# Fitting a minibinder to a bacterial nuclease domain

The surface we are covering is a stretch of beta strand, with a hydrophobic patch of helix nearby and loops that carry charged side chains. It belongs to our target, a bacterial Phage-Barnase-EndoU-ColicinE5/D-RelE like nuclease 3 domain-containing protein. Every structure and outcome here is computed, and none is measured.

Here is the target: MRGLEAALEETLRHPTLVIESRADALVRLNYRFHTQTRVGDKWLRVAVKYALEDTFVVTAYLTERPKIGRQVWPIK

And here is the starting minibinder, 89 residues long: SDFFQNIIVAQKNGKLVRIPLEFDKNDKVDRIRAIDADGNVTVKDVKPLKKVDIDGDDNTHILTDEDGNKVKIEVSDDGKVKIEILKQN

Structure prediction before any mutation:
């Protein structure tokens, strides 16, 4: 739990890739790569919704690859 | 070293659902535990899953291991969790 919180903060502060969600354009998928997790070398995906009156984390989990979508960061 | 033992899932209407993946002594996932914001726990024992990968959208997550075993986790808008084994090799 504590290691996950630090990784979430790091990913939100310093994502290496940000993708706009294809399912909800108000959601941005923040990605950062992490090595030597219990499930291998994975991307931490932190999805944040920027709703009209609130901004909040929707999901976070380790995944093998970032989703395909409009790249918000780095700017192409 | 093992700081990524959990899945954090959707805060919907102020609710947070946490879904720890529990590992056996061989670093295989053998239990999925869903903890809703009220502290209610749903537990699913699974055939040990090696090097689990997770993919999905905001409400549905598919866990796949390297042997092609698949488990589906669904989180409803009210924060209830359903865990279903889709494929077992």
């Amino acid at each position: 739990m504590r290691g996950l919180e630090a990784a979430l903060e790091e990913t939100l502060r310093h994502p290496t890739l940000v993708i706009e969600s294809r399912a909800d354009a108000l959601v941005r998928l923040n990605y950062r790569f992490h090595t030597q997790t219990r499930v291998g070398d994975k991307w931490l995906r932190v999805a944040v919704k920027y709703a009209l009156e609130d901004t909040f984390v929707v999901t976070a989990y380790l995944t093998e690859r970032p989703k395909i979508g409009r790249q918000v960061w780095p700017i192409k | 070293s093992d700081f990524f033992q959990n899945i954090i899932v959707a805060q919907k209407n102020g609710k947070l659902v946490r879904i720890p993946l529990e590992f056996d002594k061989n670093d295989k996932v053998d239990r999925i535990r869903a903890i809703d914001a009220d502290g209610n726990v749903t537990v699913k024992d699974v055939k040990p899953l090696k090097k689990v990968d997770i993919d999905g959208d905001d409400n549905t997550h598919i866990l796949t291991d390297e042997d092609g075993n698949k488990v589906k986790i669904e989180v409803s808008d009210d924060g209830k969790v359903k865990i279903e084994i889709l494929k077992q090799n």

In the starting model, the binder's first strand pairs with the backbone of target Val58 and Ala60, while its fifth strand runs past target Tyr61, Thr63, Glu64 and Lys67. Binder Phe3 and Phe4 cover the patch around target Leu4, Ala7 and His34, and binder Asp27 forms a salt bridge with target Arg38. Each trial makes one or two swaps in the parent sequence, meaning the best design so far, and is compared with it.

## The strands and the loops beside them

Trial 1 is Q11E+D58N. Binder Gln11, in the first strand, has no lasting partner, while binder Asp58 rests against target Val58 from a loop. The pair is predicted to be very harmful. No reliable bound arrangement emerges, so contacts cannot tell us whether the added charge or the removed one matters.

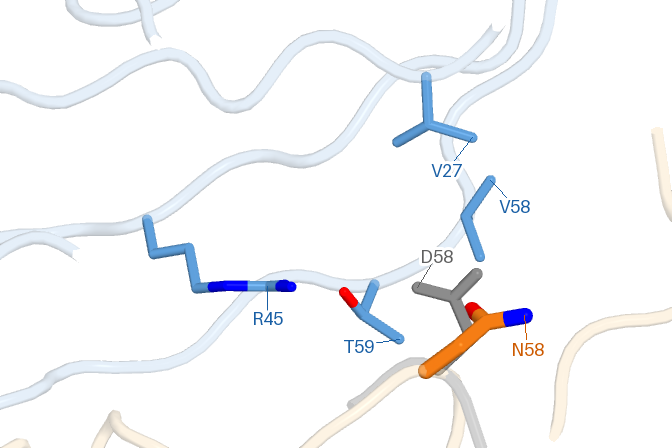
D58N is laid onto the parent's pose near target Val58 and Thr59, with the old side chain gray, the new one orange and target residues blue. Dashes in these pictures mark polar contacts in a single prediction; only those that persist from model to model count as bonds in the text.

Trial 2, K51L, changes a binder loop lysine that only grazes target Val39 and Lys42. This variant is predicted to bind worse, and its placement is uncertain. Perhaps a position at the rim prefers a side chain with a polar tip.

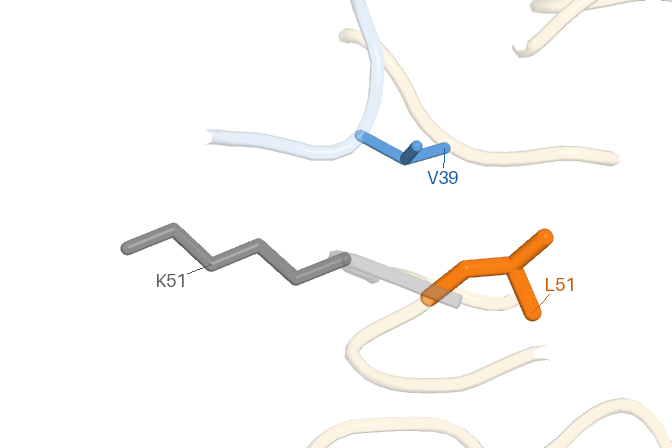
K51L is laid onto the parent's pose beside target Val39.

In trial 3 we have Q5E+H61F. Binder Gln5, in the opening loop, lies against target Arg38, and binder His61, in the sixth strand, against target Tyr61. Together the swaps are predicted to boost binding, and both enter the parent sequence.

Binder Glu5 keeps the packing and adds a hydrogen bond to the backbone of target Arg38, while binder Phe61 covers target Thr59 as well as Tyr61. The strand pairing adjusts, with binder Val9 and Gln11 bonding to target Ala60 and Val58. An acid near an arginine and a more hydrophobic ring are both plausible gains, but we cannot divide the credit.

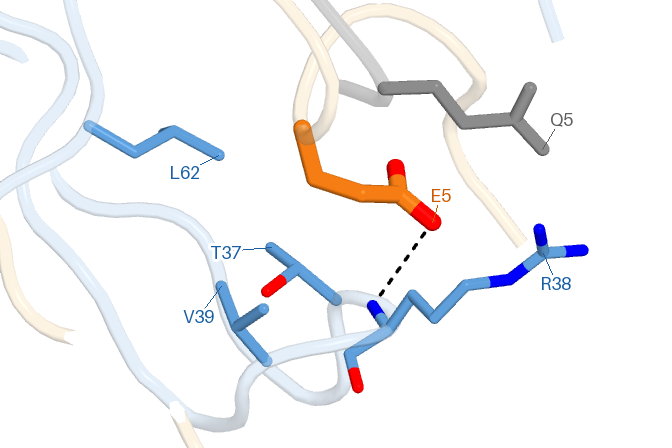
Q5E is shown with target Thr37, Arg38, Val39 and Leu62.

Trial 4, V52I+D57E, lengthens two binder loop residues. Val52 brushes target Val39 and Lys42, and Asp57 brushes target Thr59 and Tyr61. By the score, the result is far inferior. There may be little spare room here, though we have no dependable complex to check.

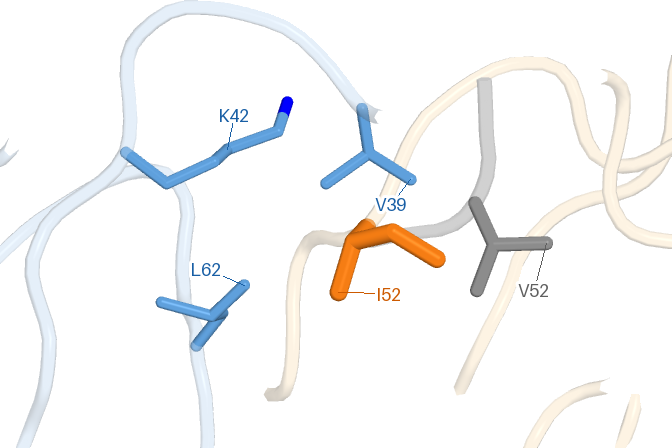
V52I appears near target Val39, Lys42 and Leu62.

Trial 5 is G56D, in the fifth strand, where the backbone of binder Gly56 hydrogen-bonds to target Tyr61 and Lys67. The swap is expected to hurt badly, and the binder finds no convincing position. Glycine allows close approaches and unusual backbone angles, which those bonds may require.

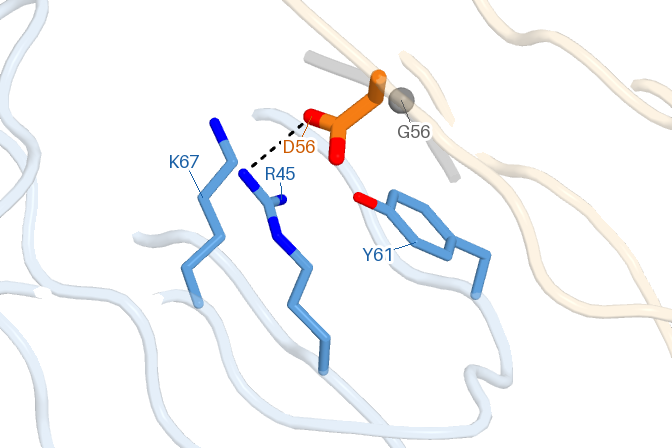
G56D is drawn among target Arg45, Tyr61 and Lys67.

For trial 6, D58I+F61W, we start with binder Asp58 against target Val58 and binder Phe61 over target Thr59 and Tyr61. The combination is predicted to diminish binding sharply, leaving no trustworthy pose. Tryptophan could be too large, or the loop could need its aspartate, which trial 1 also removes.

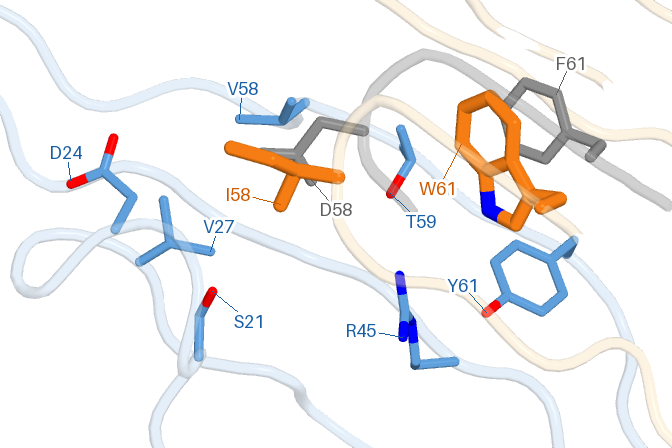
D58I+F61W is shown with target Val58, Thr59 and Tyr61.

Trial 7 brings N6G+K51R. In the parent sequence, neither binder Asn6, in the first strand, nor binder Lys51 holds a steady contact with the target. This design is predicted to bind far better, so we carry both swaps forward.

Binder Arg51 now lies against target Val39, despite the like charge of target Lys42 nearby. Binder Gly6 only skims target Ala60, Tyr61 and Leu62, but binder Ile8 takes over from Val9 in pairing with target Ala60 and touching target Leu4. Glycine may let the strand settle, and arginine may add useful packing; neither is tested alone.

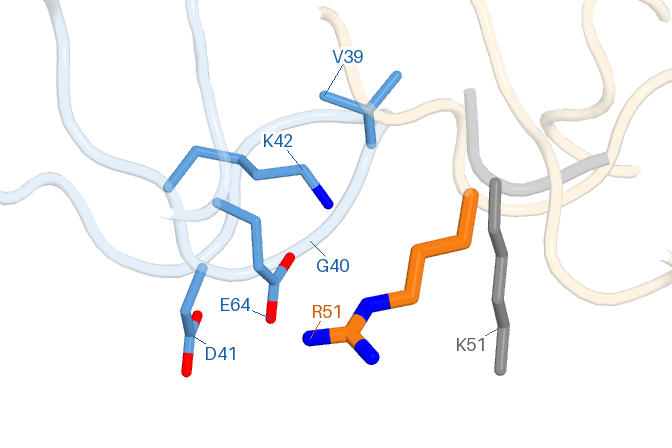
K51R is shown with target Val39, Lys42 and Glu64.

## The opening loop and the fifth strand

Trial 8 is F4S+V9I. Binder Phe4 now sits against target Met1 and Leu4, and binder Val9 against target Thr59. These swaps are predicted to be strongly harmful. Binder Ser4 moves to target Arg38, binder Ile9 meets target Leu4 and pairs with Ala60, and binder Ala10 loses its packing against target Val58. Lost hydrophobic cover or a slipped strand could each explain it.

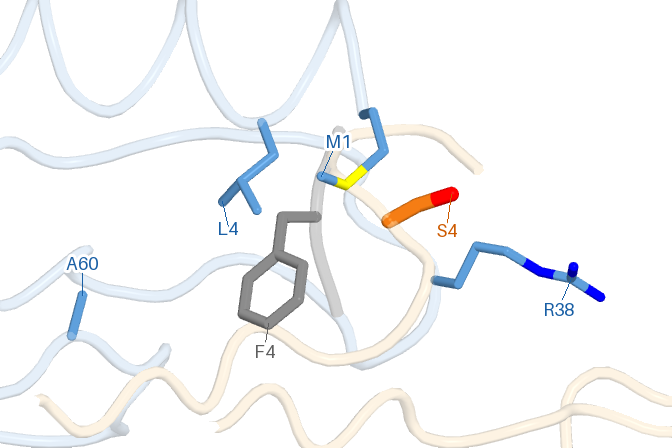
F4S is drawn with target Met1, Leu4, Arg38 and Ala60.

Trial 9, E5D+R51K, preserves both charges. Binder Glu5 bonds to the backbone of target Arg38 and touches Arg38 and Leu62, while binder Arg51 leans on target Val39. The variant is far inferior by the score. Asp5 loses the hydrogen bond and hardly reaches the target, and Lys51 merely grazes target Glu64. Reach and shape seem to matter beyond charge, at one position or both.

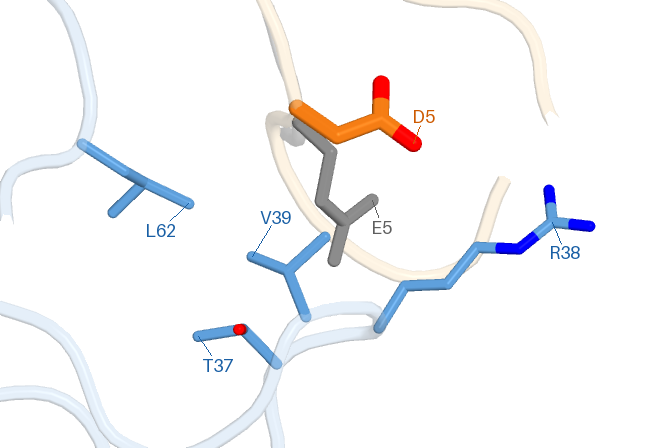
E5D appears beside target Arg38 and Leu62.

Trial 10 repeats G56D in the newer parent sequence, where the binder's glycine still bonds through its backbone to target Tyr61 and Lys67. Again it is predicted to bind much worse, with no reliable pose. Any attraction to the target's lysine apparently fails to repay the cost of a side chain here.

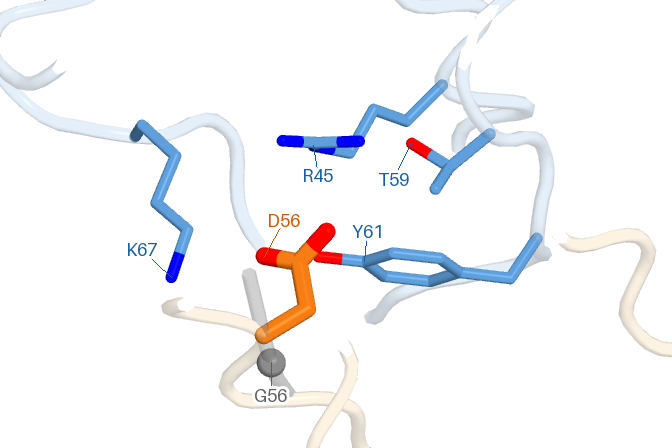
G56D is laid onto the parent's pose near target Tyr61 and Lys67.

In trial 11, G6Y+D55Q, we replace binder Gly6, lightly touching target Ala60 through Leu62, and binder Asp55, salt-bridged to target Lys67. This is expected to hurt a great deal. Tyr6 contacts target Met1 and Leu4 while binder Phe4 loses Met1, and Gln55 trades the salt bridge for a hydrogen bond to target Thr63. The cost may lie in competition between the rings, the missing charge pair, or both.

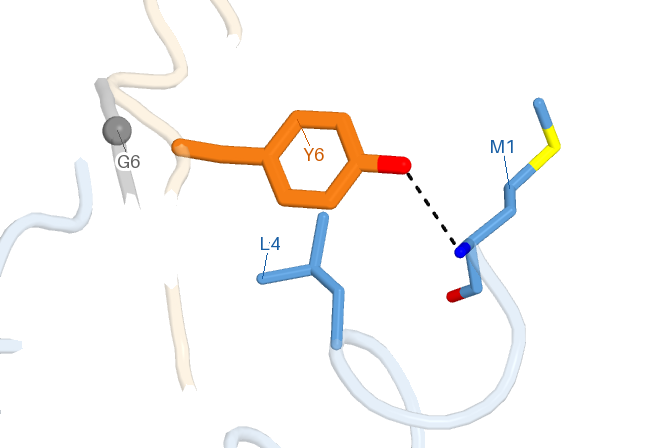
G6Y is shown with target Met1 and Leu4.

## Around the target's helix and arginine loop

Trial 12 is D2L+P20V. Binder Asp2, in the opening loop, forms a salt bridge with target Arg2, and binder Pro20, in the second strand, touches target Met1. The swaps are predicted to diminish binding greatly. Leu2 only brushes target Arg2 and Ala7, and Val20 has no regular partner. New contacts elsewhere, including binder Ile7 against target Tyr61, seemingly cannot make up for those losses.

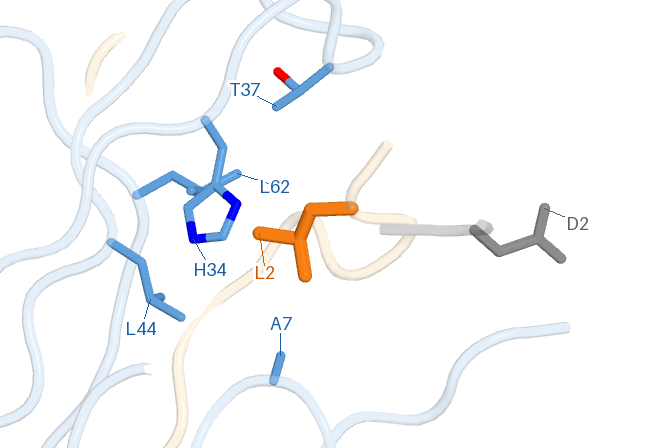
D2L is shown with the old binder laid onto the new pose, near target Ala7, His34 and Thr37.

Trial 13 combines F4L+L21R. Binder Phe4 covers target Met1 and Leu4, while binder Leu21, in the second strand, just reaches target Val39. The pair is predicted to be very harmful, and no clear complex forms in the model. Arginine might disturb the binder's packing or repel target Arg38, but this trial alone cannot separate the swaps.

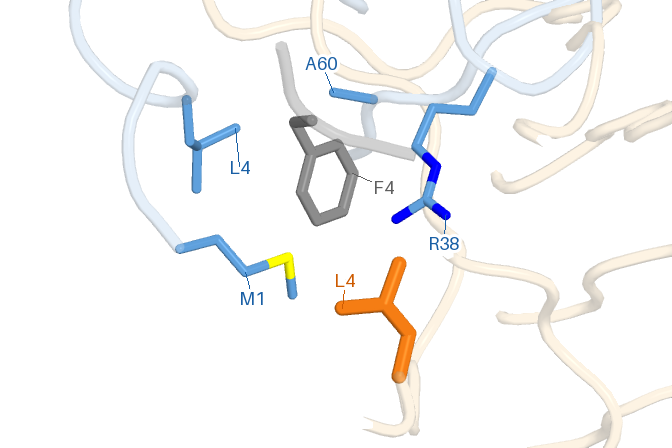
F4L is laid onto the parent's pose beside target Met1 and Leu4.

Trial 14, F3W+F4Y, changes neighboring rings. Binder Phe3 nestles among target His34, Thr37, Leu44 and Leu62, and binder Phe4 meets target Met1 and Leu4. We get a design predicted to bind far worse. Trp3 gains target Ala7 but loses Leu44, and Tyr4 keeps only target Leu4. Larger, more polar rings may fit this patch poorly.

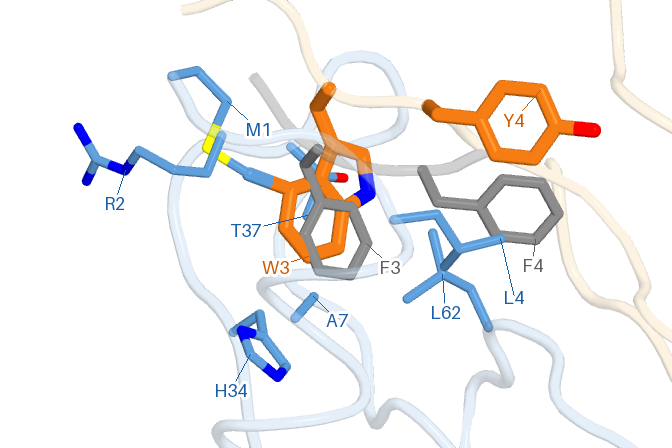
F3W+F4Y is drawn with target Leu4, Ala7, His34, Thr37 and Leu62.

Trial 15 is E5T+I8L. Binder Glu5 holds the backbone of target Arg38, and binder Ile8 touches target Leu4 while pairing with Ala60. The result is inferior by the score. Thr5 rests on target Val39 without the hydrogen bond, and Leu8 keeps the strand pairing but shifts its packing from target Leu4 to Ala60. Either lost contact could be responsible.

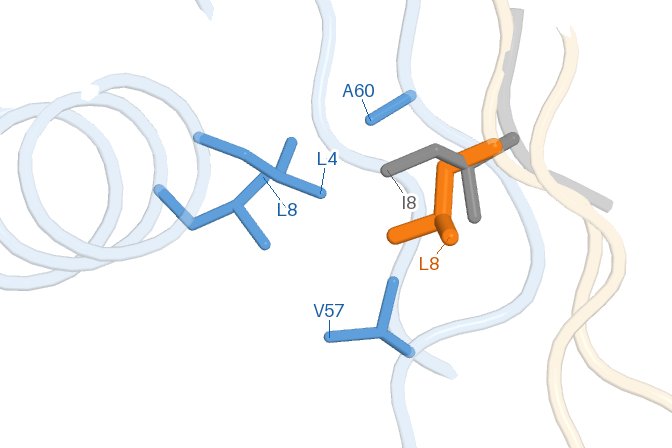
I8L appears among target Leu4, Leu8, Val57 and Ala60.

Trial 16 takes F4L alone, replacing the binder ring that lies against target Met1 and Leu4. The swap is predicted to be helpful and joins the parent sequence. The binder's new Leu4 fits against target Leu4 and Thr37, and binder Glu5 picks up target Val39. A smaller hydrophobic side chain may seat the loop more closely. In hindsight, L21R is the likely culprit in trial 13.

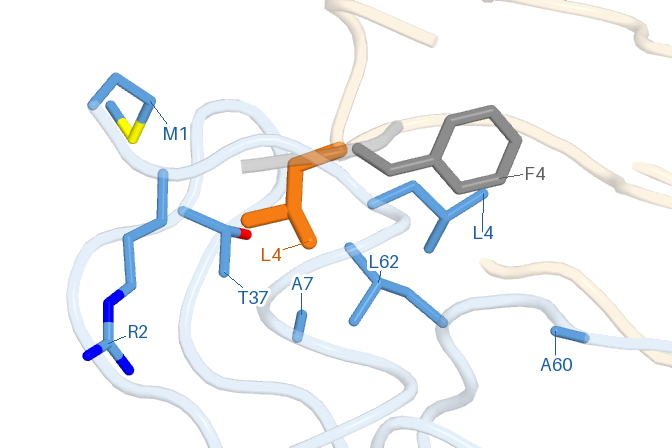
F4L is shown with target Met1, Leu4 and Thr37.

Trial 17, L4E, puts an acid in place of that binder leucine, which contacts target Leu4 and Thr37. It is expected to hurt severely. Glu4 makes only glancing contact with target Gly3 and Leu4, probably because a carboxylate is costly to pull out of water onto a nonpolar surface.

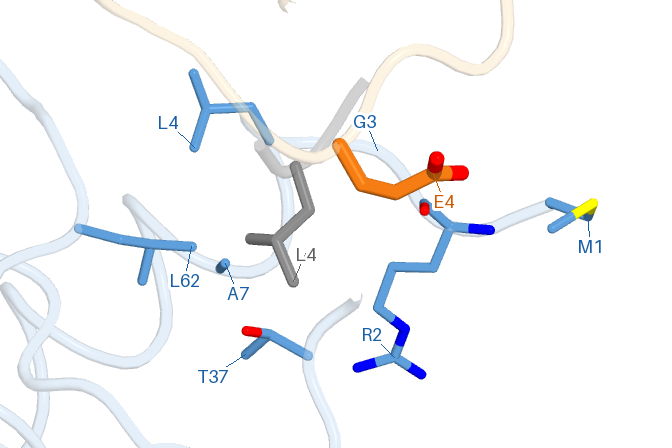
L4E is drawn near target Gly3, Leu4 and Thr37.

Trial 18 is E5R+D27Y. Binder Glu5 bonds to the backbone of target Arg38 and lies against Arg38 and Val39, while binder Asp27, in the third strand, salt-bridges the same arginine. The variant is predicted to bind much worse and cannot be placed with confidence. A likely reason is that target Arg38 loses two acidic neighbors and faces a positive charge, though each swap's share is unknown.

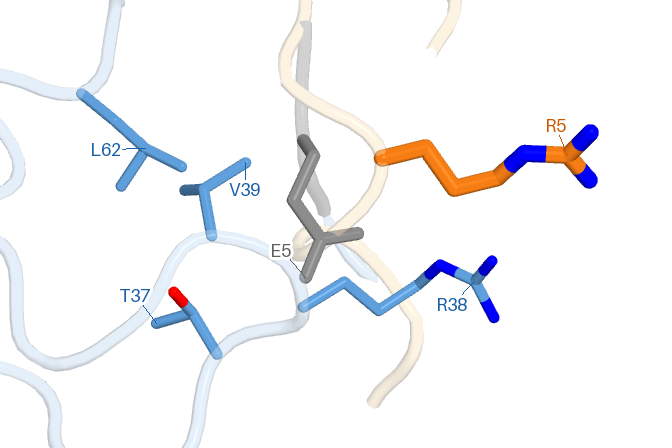
E5R appears with target Thr37, Arg38 and Val39.

## The interface as a whole

The best design comes from trial 16 and carries F4L+Q5E+N6G+K51R+H61F. By the score it is far superior to the start, and its interface is predicted with confidence.

Here is its sequence: SDFLEGIIVAQKNGKLVRIPLEFDKNDKVDRIRAIDADGNVTVKDVKPLKRVDIDGDDNTFILTDEDGNKVKIEVSDDGKVKIEILKQN

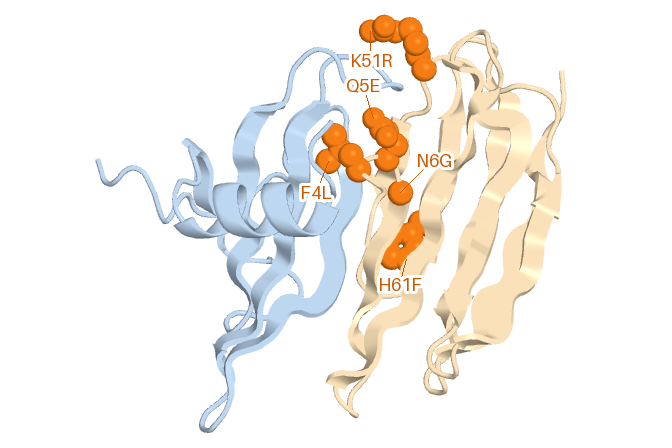
The final complex shows the target in pale blue and the binder in pale orange, with side chains that differ from the start as orange spheres.

So what does this target want? The predictions favor a strand that pairs binder Ile8 and Ala10 with target Ala60 and Val58. They favor hydrophobic cover for target Leu4, with phenylalanine at binder position 3 and leucine, ahead of phenylalanine, at position 4. Around target Arg38 they favor acids, binder Glu5 and Asp27, alongside binder Phe23. In the fifth strand, they favor Gly56 bonding to target Tyr61 and Lys67, with binder Asp55 answering the lysine's charge. Binder Phe61, Gly6 and Arg51 also belong to the preferred design, although, like Glu5, each arrives as half of a pair.

The clearest things to avoid, from single swaps in the binder, are an acid at position 4 or 56 and leucine at 51. Less directly, the paired swaps argue against larger rings at 3, 4 and 61, shorter side chains at 5, arginine at 21, and giving up the aspartates at 2, 27, 55 and 58.